Residue-by-Residue Edits to a Minibinder Against an HxlR-Family Transcriptional Regulator

The target was a transcriptional regulator of the HxlR family, possibly one domain of it.

Target sequence: MLKFKGNEYSCSMELTLDIIGGKWKPLIIWHLGKKTMRFSELKKTLPNITQKMLTQQLRALEEDQLVNRFVYTQVPPKVEYSLTERGKTLLPVLSTLCEWAIGYSNSLEDN

Starting binder sequence: SAKAAFKALSKEMASLFREFLRGGKSANPSSIKSLKKKMLKAAERILKDYAASDSDASADEIAKIRKEMIEFVNDFVDDFKAYLELLDR

The predicted pose of the binder on its target:
């Protein structure tokens, strides 16, 4: 039995989905794996995401210690995001999912 | 040069931003929208001055610079809103 943030999970996949599930969190992690990004830079890599949604997703990822946030007091203020060392451990996992998706897509086209 | 035009825009945006902060206004959606409008007006003026210079810029190049200037302003506003959201924690 896994416990996380006051919840109990009998299935580790359920925990995984609560941490990185949804359309945006895996994509955020994936893009931040490439480099540290300003909020506006990250938003541009995520077509159709709203300001509010990206803020909420980043807060959740920061709360779960997967993303770091750095604030630079300047004009304009700069807020940058990067993966924590823990967040980086998800990159191989996401890469494997990408490989699966490529193989799946190719098998459908061949048939 | 296009580099000089973006430097001028950055300087004007910084000036407008400092005036916005010094005015003591609450950072609400309406006041931020007004600030953005002022920055977009500055961008258009600076672009027109650039286009009127002895620049070799074609019409296609001017259109590209306009798009980049609008993006520069949008990025500033998006980053500022993200900073404000941080302060609500």
């Amino acid at each position: 039995m896994l416990k996380f943030k006051g919840n109990e999970y009998s299935c580790s996949m359920e925990l995984t989905l609560d941490i990185i599930g949804g359309k945006w969190k895996p994509l955020i992690i994936w893009h931040l794996g490439k480099k540290t990004m300003r909020f506006s830079e990250l938003k541009k890599t995520l077509p159709n995401i709203t300001q509010k949604m990206l803020t909420q997703q980043l807060r959740a990822l920061e709360e779960d210690q997967l993303v770091n946030r750095f604030v630079y007091t300047q004009v304009p203020p700069k807020v940058e995001y990067s993966l924590t060392e823990r967040g980086k451990t998800l990159l191989p996992v996401l890469s494997t999912l990408c490989e699966w998706a490529i193989g799946y897509s190719n098998s459908l086209e061949d048939n | 040069s296009a580099k000089a035009a973006f430097k001028a825009l950055s300087k004007e945006m910084a000036s407008l931003f400092r005036e916005f902060l010094r005015g003591g206004k609450s950072a609400n959606p309406s006041s931020i929208k007004s600030l953005k409008k002022k920055m977009l007006k500055a961008a258009e003026r600076i672009l027109k001055d650039y286009a009127a210079s002895d620049s070799d810029a074609s019409a296609d190049e001017i259109a590209k610079i306009r798009k980049e200037m609008i993006e520069f302003v949008n990025d500033f506003v998006d980053d500022f809103k993200a900073y404000l959201e941080l302060l609500d924690r």

Structures and binding outcomes alike were computed estimates, which only experiment could confirm.

1. The first candidate applied Asp75→Glu + Ala82→Leu to the starting design, which served as the reference. Once these edits were introduced, the binder was predicted to become a far weaker binder, so the reference stood. Both residues lie on the binder's helix 3. Asp75 had paired its negative charge with target Lys44 and rested on target Ser40, while Ala82 sat against target Phe39. The variant's pose was too uncertain to show what replaced those contacts. Leucine's extra bulk beside Phe39 may have been hard to fit.

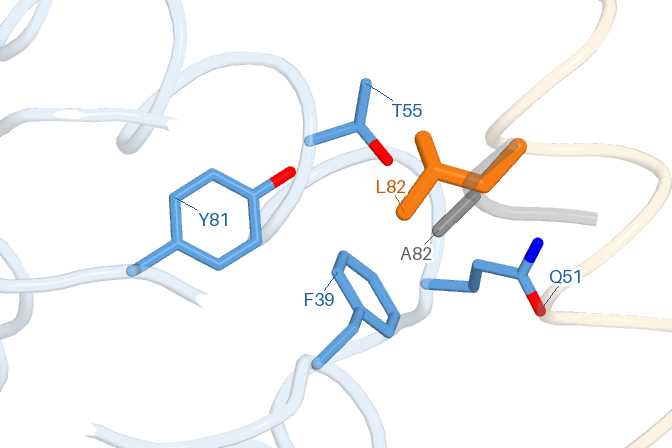
Binder Ala82→Leu (old side chain gray, new one orange) near target Phe39, Gln51, Thr55 and Tyr81 (blue). The close-ups each come from a single predicted structure, whose polar contacts are dashed; only those that persist from model to model count as bonds in the text.

2. The next candidate carried Ala14→Leu + Glu85→Lys. Predicted binding strength for this variant seemed lower than for the reference, and neither edit was kept. Ala14, on helix 1, had only grazed target Val75. Glu85, on helix 3, had lain against target Thr55 and Arg59, with a salt bridge from its side chain and a hydrogen bond from its backbone, both to Arg59. No reliable pose emerged for the variant. Lysine would set a positive charge near Arg59, and repulsion there is a plausible cause.

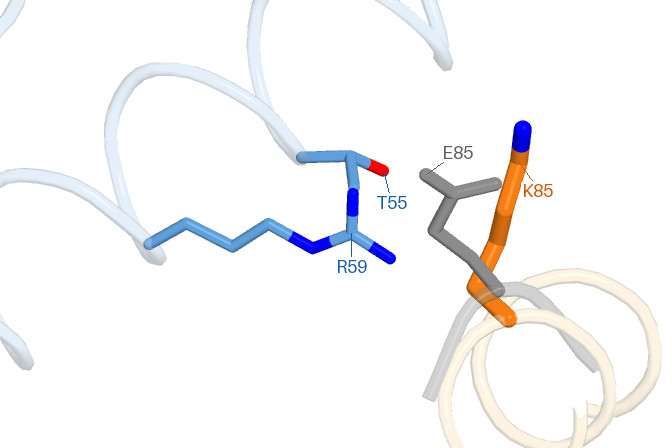
Binder Glu85→Lys near target Thr55 and Arg59.

3. This candidate combined Phe17→Leu + Lys25→Glu + Lys81→Met + Glu85→Asp. Predicted affinity was roughly retained from the reference, which stayed in place. On helix 1, Phe17 had touched target Val75 and Pro77; Leu17 met Pro76 instead. Met81 kept the contact with target Gln51, and loop residue 25 touched nothing before or after. Asp85 still lay on target Thr55 and Arg59 and bridged both Arg59 and Arg69, though the backbone hydrogen bond was gone. Binder Asp78 also gained contact with target Phe39. Keeping an acid at 85 probably helped preserve binding.

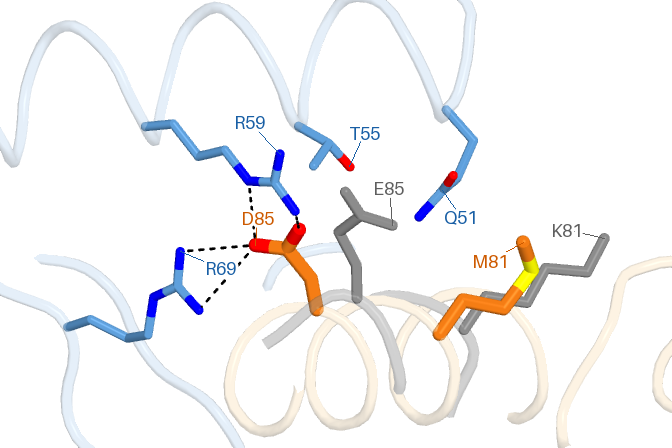
Binder Glu85→Asp and Lys81→Met near target Gln51, Thr55, Arg59 and Arg69.

4. Here the edits were Ala14→Met + Ala27→Pro. Carrying them, the binder was predicted to form an interaction with the target that was stronger than that of the reference, and the pair was carried forward as the new reference. Where Ala14 had only brushed target Val75, Met14 rested firmly on Val75 and Pro76. Residue 27, in a binder loop, had no steady target contact in either version. The longer, nonpolar methionine may account for some of the gain, but the two edits were not separated.

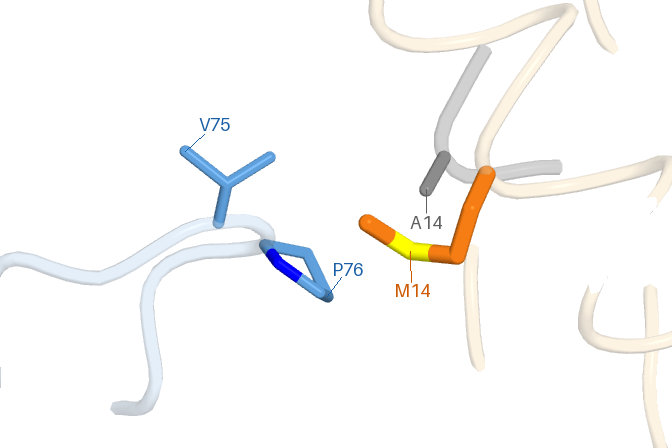
Binder Ala14→Met near target Val75 and Pro76.

5. The following candidate carried Asp75→Asn + Asp78→Gln. Assessed for binding to the target, the variant was predicted to bind far less strongly than the reference, and it was set aside. Asp75 had bridged target Lys44 and touched Ser40. One helical turn along, Asp78 had bridged target Lys43, while its backbone hydrogen-bonded to Gln51. The variant's pose could not be trusted, so its new contacts are unknown. Both replacements are neutral, and losing negative charge opposite two lysines may have been costly.

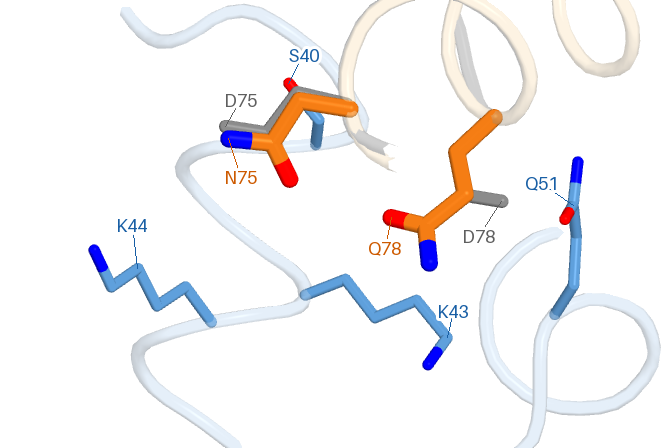
Binder Asp78→Gln and Asp75→Asn near target Ser40, Lys43, Lys44 and Gln51.

6. This candidate paired Asp78→Gln + Asp79→Ser. Once both were introduced, the binder was predicted to become a far weaker binder than the reference, which was unchanged. Asp78 had held the salt bridge to target Lys43 and the backbone hydrogen bond to Gln51. Its neighbor Asp79 had bridged target Arg38, and its side chain had hydrogen-bonded to both the side chain and the backbone of Ser40. The variant settled into no dependable pose. Neither new residue carries a charge to offer Lys43 or Arg38, a likely handicap.

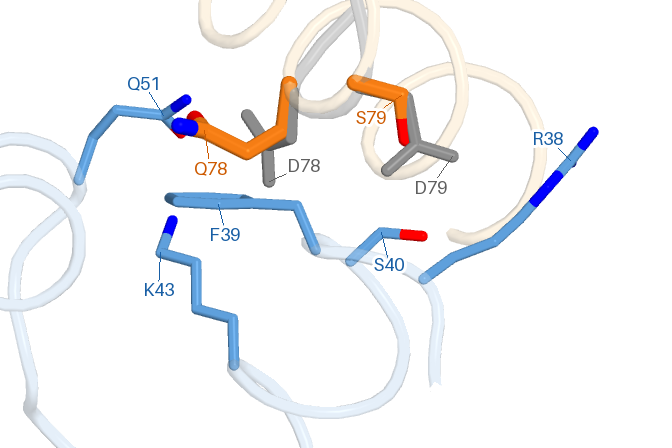
Binder Asp78→Gln and Asp79→Ser, laid onto the earlier design's pose, near target Arg38, Phe39, Ser40, Lys43 and Gln51.

7. The edits in this candidate were Tyr83→Trp + Glu85→Gln. Predicted binding strength seemed lower than for the reference, so neither was adopted. Tyr83 had covered target Val71, Pro77 and Val79; Trp83 kept the last two but lost Val71. Gln85 still lay on target Thr55, added a hydrogen bond to it, and kept the backbone hydrogen bond to Arg59. Binder Phe17 lost its touch on Pro76. Tryptophan's larger ring system may have fitted this strand less well.

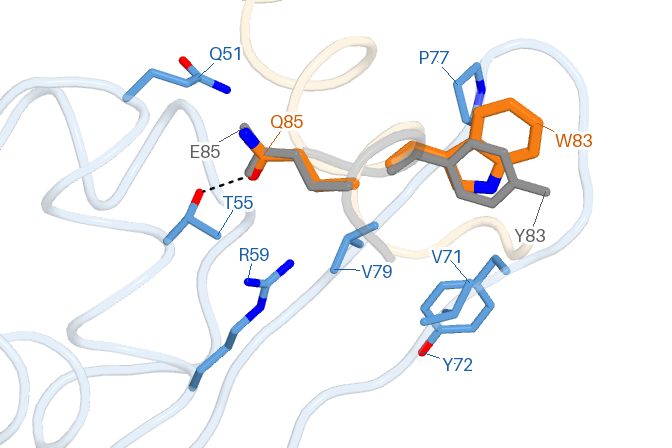
Binder Tyr83→Trp and Glu85→Gln near target Gln51, Thr55, Arg59, Val71, Tyr72, Pro77 and Val79.

8. This candidate brought together Leu21→Lys + Asp75→Ser + Tyr83→Val + Leu86→Ala. Its predicted affinity was improved over the reference, and all four edits were carried forward. Lys21 merely grazed target Thr73. Ser75 gave up the salt bridge to Lys44, keeping only light contact with Ser40 and Lys44. Val83 exchanged target Val71 for Lys78 while holding Pro77 and Val79. Ala86 kept Val71 but lost Arg69 and Val79. Elsewhere, binder Phe76 and Phe80 gained Pro77, Ala82 gained Val79, and Phe17 lost Pro76. Smaller side chains at 83 and 86 may have let their neighbors sit closer, though no single edit can be credited.

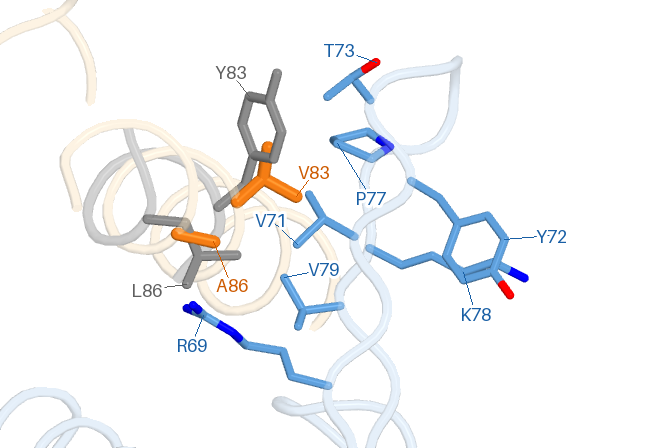
Binder Tyr83→Val and Leu86→Ala near target Arg69, Val71, Tyr72, Thr73, Pro77, Lys78 and Val79.

9. The next candidate carried Phe17→Tyr + Asp78→Glu + Ala86→Met + Leu87→Ile. With them, the binder was predicted to form an interaction with the target that was far weaker than that of the reference, and all four were dropped. Yet Tyr17 kept target Val75 and Pro77, and Glu78 kept both the salt bridge to Lys43 and the backbone hydrogen bond to Gln51. Met86 even added Arg69 to Val71, and binder Asp79 gained Lys78. Only Leu87's contact with target Thr73 disappeared. These contacts do not explain so large a drop.

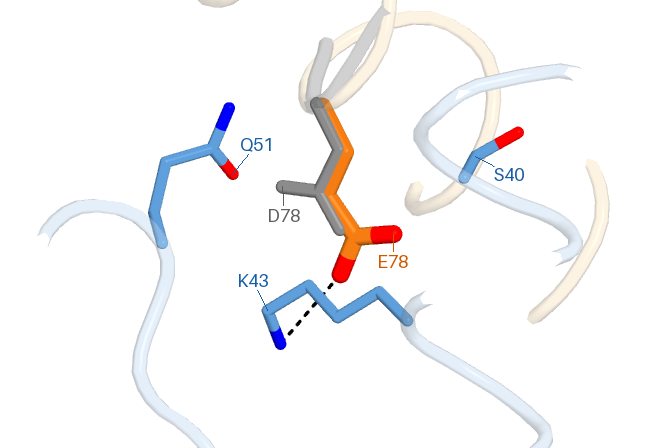
Binder Asp78→Glu near target Ser40, Lys43 and Gln51.

10. This candidate carried Phe17→Leu + Asp79→Pro + Phe80→Trp. Assessed for binding to the target, it was predicted to bind far less strongly than the reference, which remained. Phe17 had rested on target Val75 and Pro77, and Phe80 on Pro77. Asp79 had supplied the salt bridge to Arg38 and the side-chain hydrogen bonds to Ser40. No pose of the variant was dependable. Proline tends to break helices, and position 79 lies within helix 3, so damage to the binder's own fold is a reasonable suspicion.

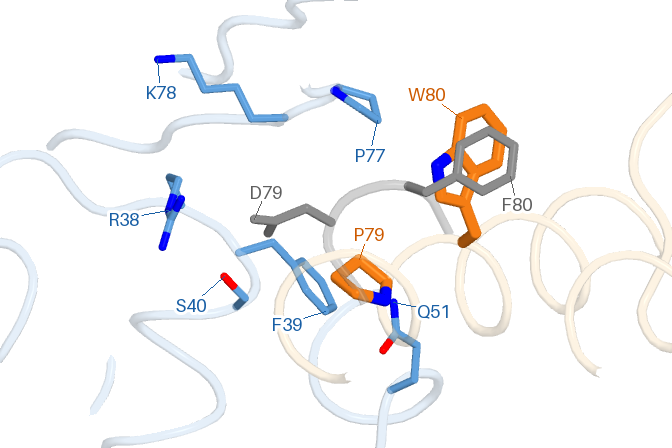
Binder Asp79→Pro and Phe80→Trp, laid onto the earlier design's pose, near target Arg38, Phe39, Ser40, Gln51, Pro77 and Lys78.

11. The edits here were Met14→Asn + Phe76→Tyr + Phe80→Tyr. Once they were introduced, the binder was predicted to become a tighter binder, and this candidate became the new reference with all three edits. Asn14 kept target Val75 but let go of Pro76. Tyr76 still covered Pro76 and Pro77, and Tyr80 still covered Pro77. Nearby, binder Arg18 gained Val75, Asp79 gained Lys78, and Val83 regained Val71. Tyrosine preserves the aromatic ring that lies against the prolines while adding a polar hydroxyl, which may suit this surface; the three edits' shares remain unknown.

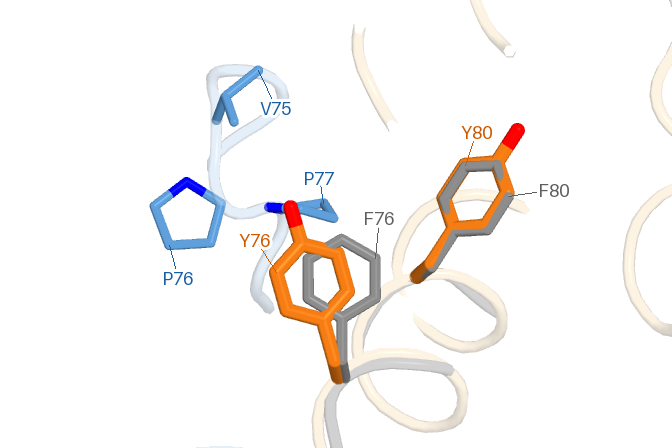
Binder Phe76→Tyr and Phe80→Tyr near target Val75, Pro76 and Pro77.

12. This candidate combined Asp78→Leu + Lys81→Ser + Leu87→Trp + Arg89→Gln. Predicted binding strength seemed lower than for the reference, and none was kept. Leu78 packed against target Ser40, Lys43 and Gln51 but lost the salt bridge and the backbone hydrogen bond. Ser81 scarcely reached Gln51, and Trp87 lost Thr73. Arg89 had sat near the like-charged Arg59; Gln89 only skimmed Arg59 and Arg69. Binder Asp79 shifted its packing from Ser40 and Lys78 to Arg38. Greasy contact at 78 probably did not repay the lost charge pairing.

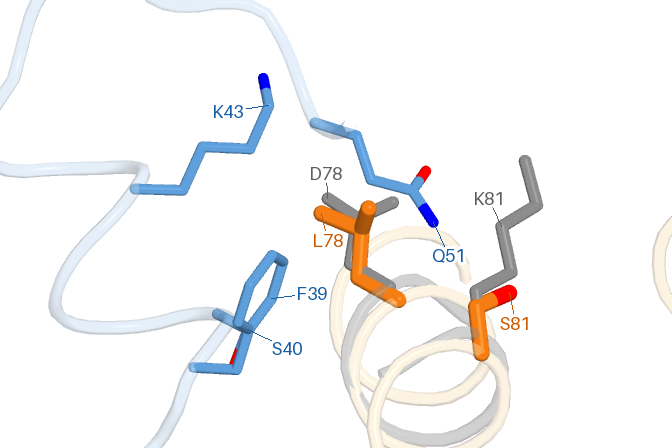
Binder Asp78→Leu and Lys81→Ser near target Phe39, Ser40, Lys43 and Gln51.

13. The edits were Asp78→Gly + Val83→Phe + Ala86→Lys. Predicted affinity was greatly diminished versus the reference, which held. Before the change, Asp78 bridged target Lys43 and its backbone bonded to Gln51, Val83 covered Val71, Pro77, Lys78 and Val79, and Ala86 touched Val71. The variant's own contacts could not be read with confidence. Glycine has no side chain with which to answer Lys43, which may explain part of the loss.

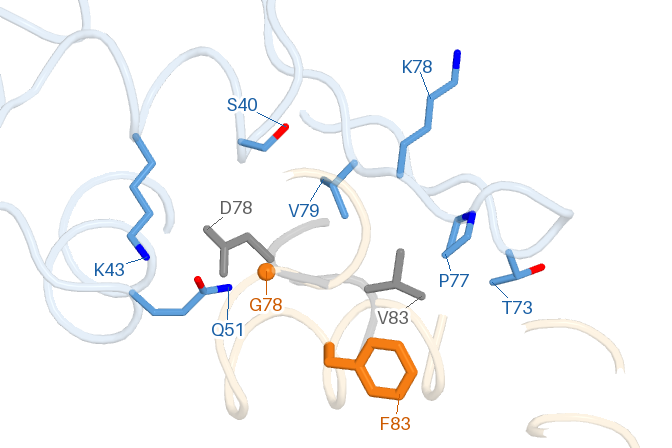
Binder Val83→Phe and Asp78→Gly, laid onto the earlier design's pose, near target Ser40, Lys43, Gln51, Thr73, Pro77, Lys78 and Val79.

14. This candidate carried Asp79→Glu + Ala82→Val + Leu87→His. With these edits, the binder was predicted to form an interaction with the target that was weaker than that of the reference, and they were not adopted. Glu79 kept the salt bridge to Arg38 and the side-chain hydrogen bonds to Ser40, and added one to the backbone of target Val79. Val82 kept Phe39 and Val79, but His87 only skimmed Val71 and Thr73. Binder Asp78 lost its backbone hydrogen bond to Gln51, and Val83 lost Pro77 and Lys78. Glutamate's extra length may have disturbed these neighbors.

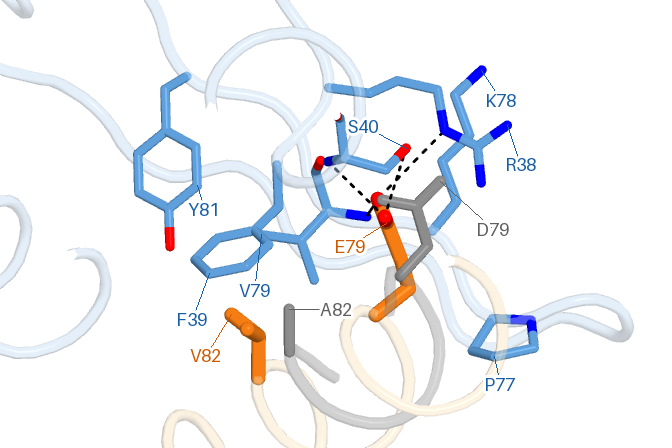
Binder Asp79→Glu and Ala82→Val near target Arg38, Phe39, Ser40, Pro77, Lys78, Val79 and Tyr81.

15. The edits here were Leu16→Gln + Asp88→Ser. Assessed for binding to the target, the variant was predicted to bind about as strongly as the reference, which was retained. Residue 16 is on helix 1 and residue 88 near the end of helix 3. Neither had a steady target contact before or after the change, which fits the lack of a clear effect.

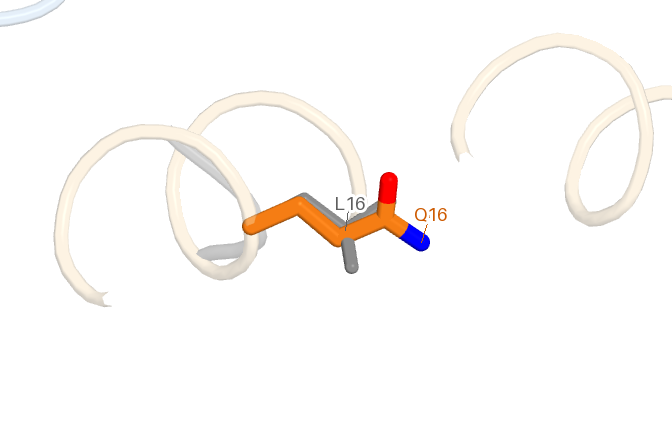
Binder Leu16→Gln, with no target residue close enough to be drawn.

16. This candidate carried Arg18→Met + Asp78→Ser + Asp79→Val + Arg89→Asp. Once they were introduced, the binder was predicted to become a far weaker binder, and the reference stood. Arg18 had rested on target Val75, and Arg89 had sat near like-charged Arg59. Asp78 and Asp79 had bridged Lys43 and Arg38, with further hydrogen bonds to Gln51 and Ser40. The variant gave no pose worth interpreting. Removing both acids from the middle of helix 3 probably hurt, even with a new one at 89.

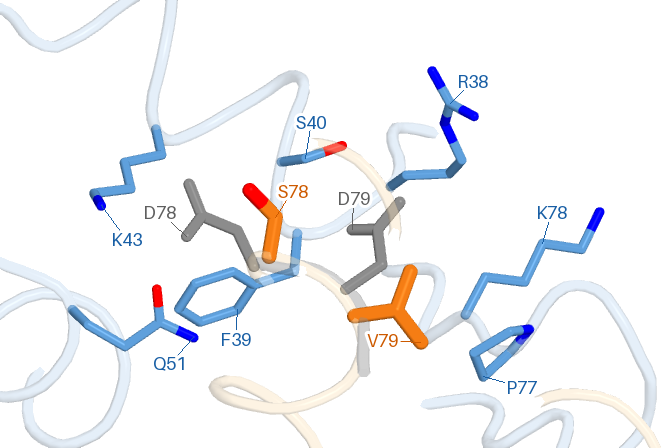
Binder Asp79→Val and Asp78→Ser, laid onto the earlier design's pose, near target Arg38, Phe39, Ser40, Lys43, Gln51, Pro77 and Lys78.

17. This candidate combined Tyr76→Phe + Lys81→Ile + Val83→Tyr. Predicted binding strength seemed far lower than for the reference, and the edits were discarded. Phe76 kept target Pro76 but lost Pro77, while Ile81 held Gln51. Tyr83 gained Tyr72 and Thr73, with a hydrogen bond to Thr73, but lost Lys78 and Val79. Binder Ser75 gained a hydrogen bond to Lys44, whereas Asp79 lost Lys78 and Leu87 lost Thr73. The bulkier Tyr83 may have crowded out Leu87 at Thr73.

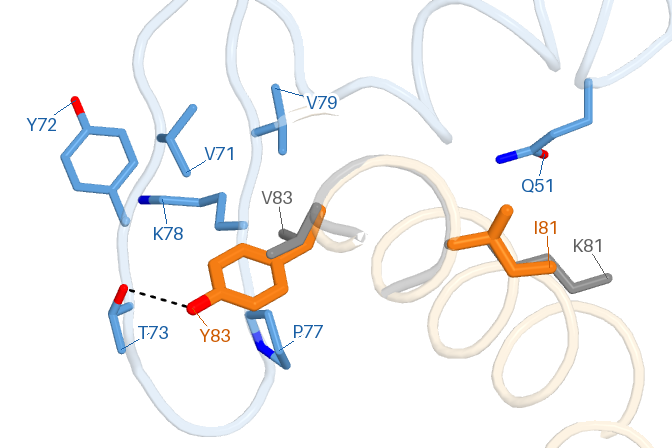
Binder Val83→Tyr and Lys81→Ile near target Gln51, Val71, Tyr72, Thr73, Pro77, Lys78 and Val79.

The overall best was therefore candidate 11, predicted to bind far more strongly than the starting design.

Final binder sequence: SAKAAFKALSKEMNSLFREFKRGGKSPNPSSIKSLKKKMLKAAERILKDYAASDSDASADEIAKIRKEMIEFVNSYVDDYKAVLEALDR

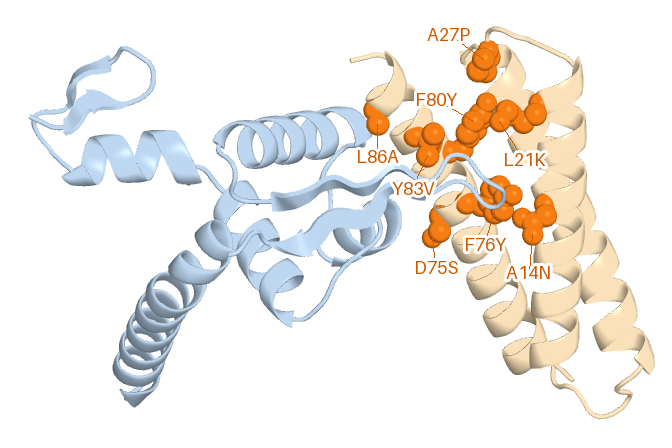
The whole final complex, with the target pale blue, the binder pale orange, and side chains that differ from the start shown as orange spheres.

What this target wants from a binder

The predictions favor a third helix that presents acids to the target's basic helix and compact or aromatic side chains to its strands and proline loop. Aspartate at binder positions 78 and 79 answers target Lys43 and Arg38. Every replacement tried at either position, glutamate included, came in a weaker candidate, though always with other edits. At 85 an acid seems suitable: aspartate was tolerated, while lysine and glutamine accompanied losses. The salt bridge from Asp75 looks dispensable, since serine there was part of an improvement.

Against target Phe39, Val71 and Val79, the predictions favor alanine at 82, valine at 83 and alanine at 86; larger residues tried at these positions in later candidates all accompanied losses. Leucine at 87 suits Thr73 better than the isoleucine, tryptophan or histidine variants appeared to. Tyrosine at 76 and 80 suits Pro76 and Pro77, and phenylalanine at 17 supports the same loop, although leucine there was once tolerated. Position 14 is more flexible, as methionine and asparagine each arrived with a gain. At 81, lysine or methionine can cover Gln51.

What to avoid is neutralizing 78 or 79, placing proline within helix 3, setting a positive charge at 85, and adding bulk at 82, 83 or 86. Because nearly every edit was tried in company, these are leanings rather than isolated effects.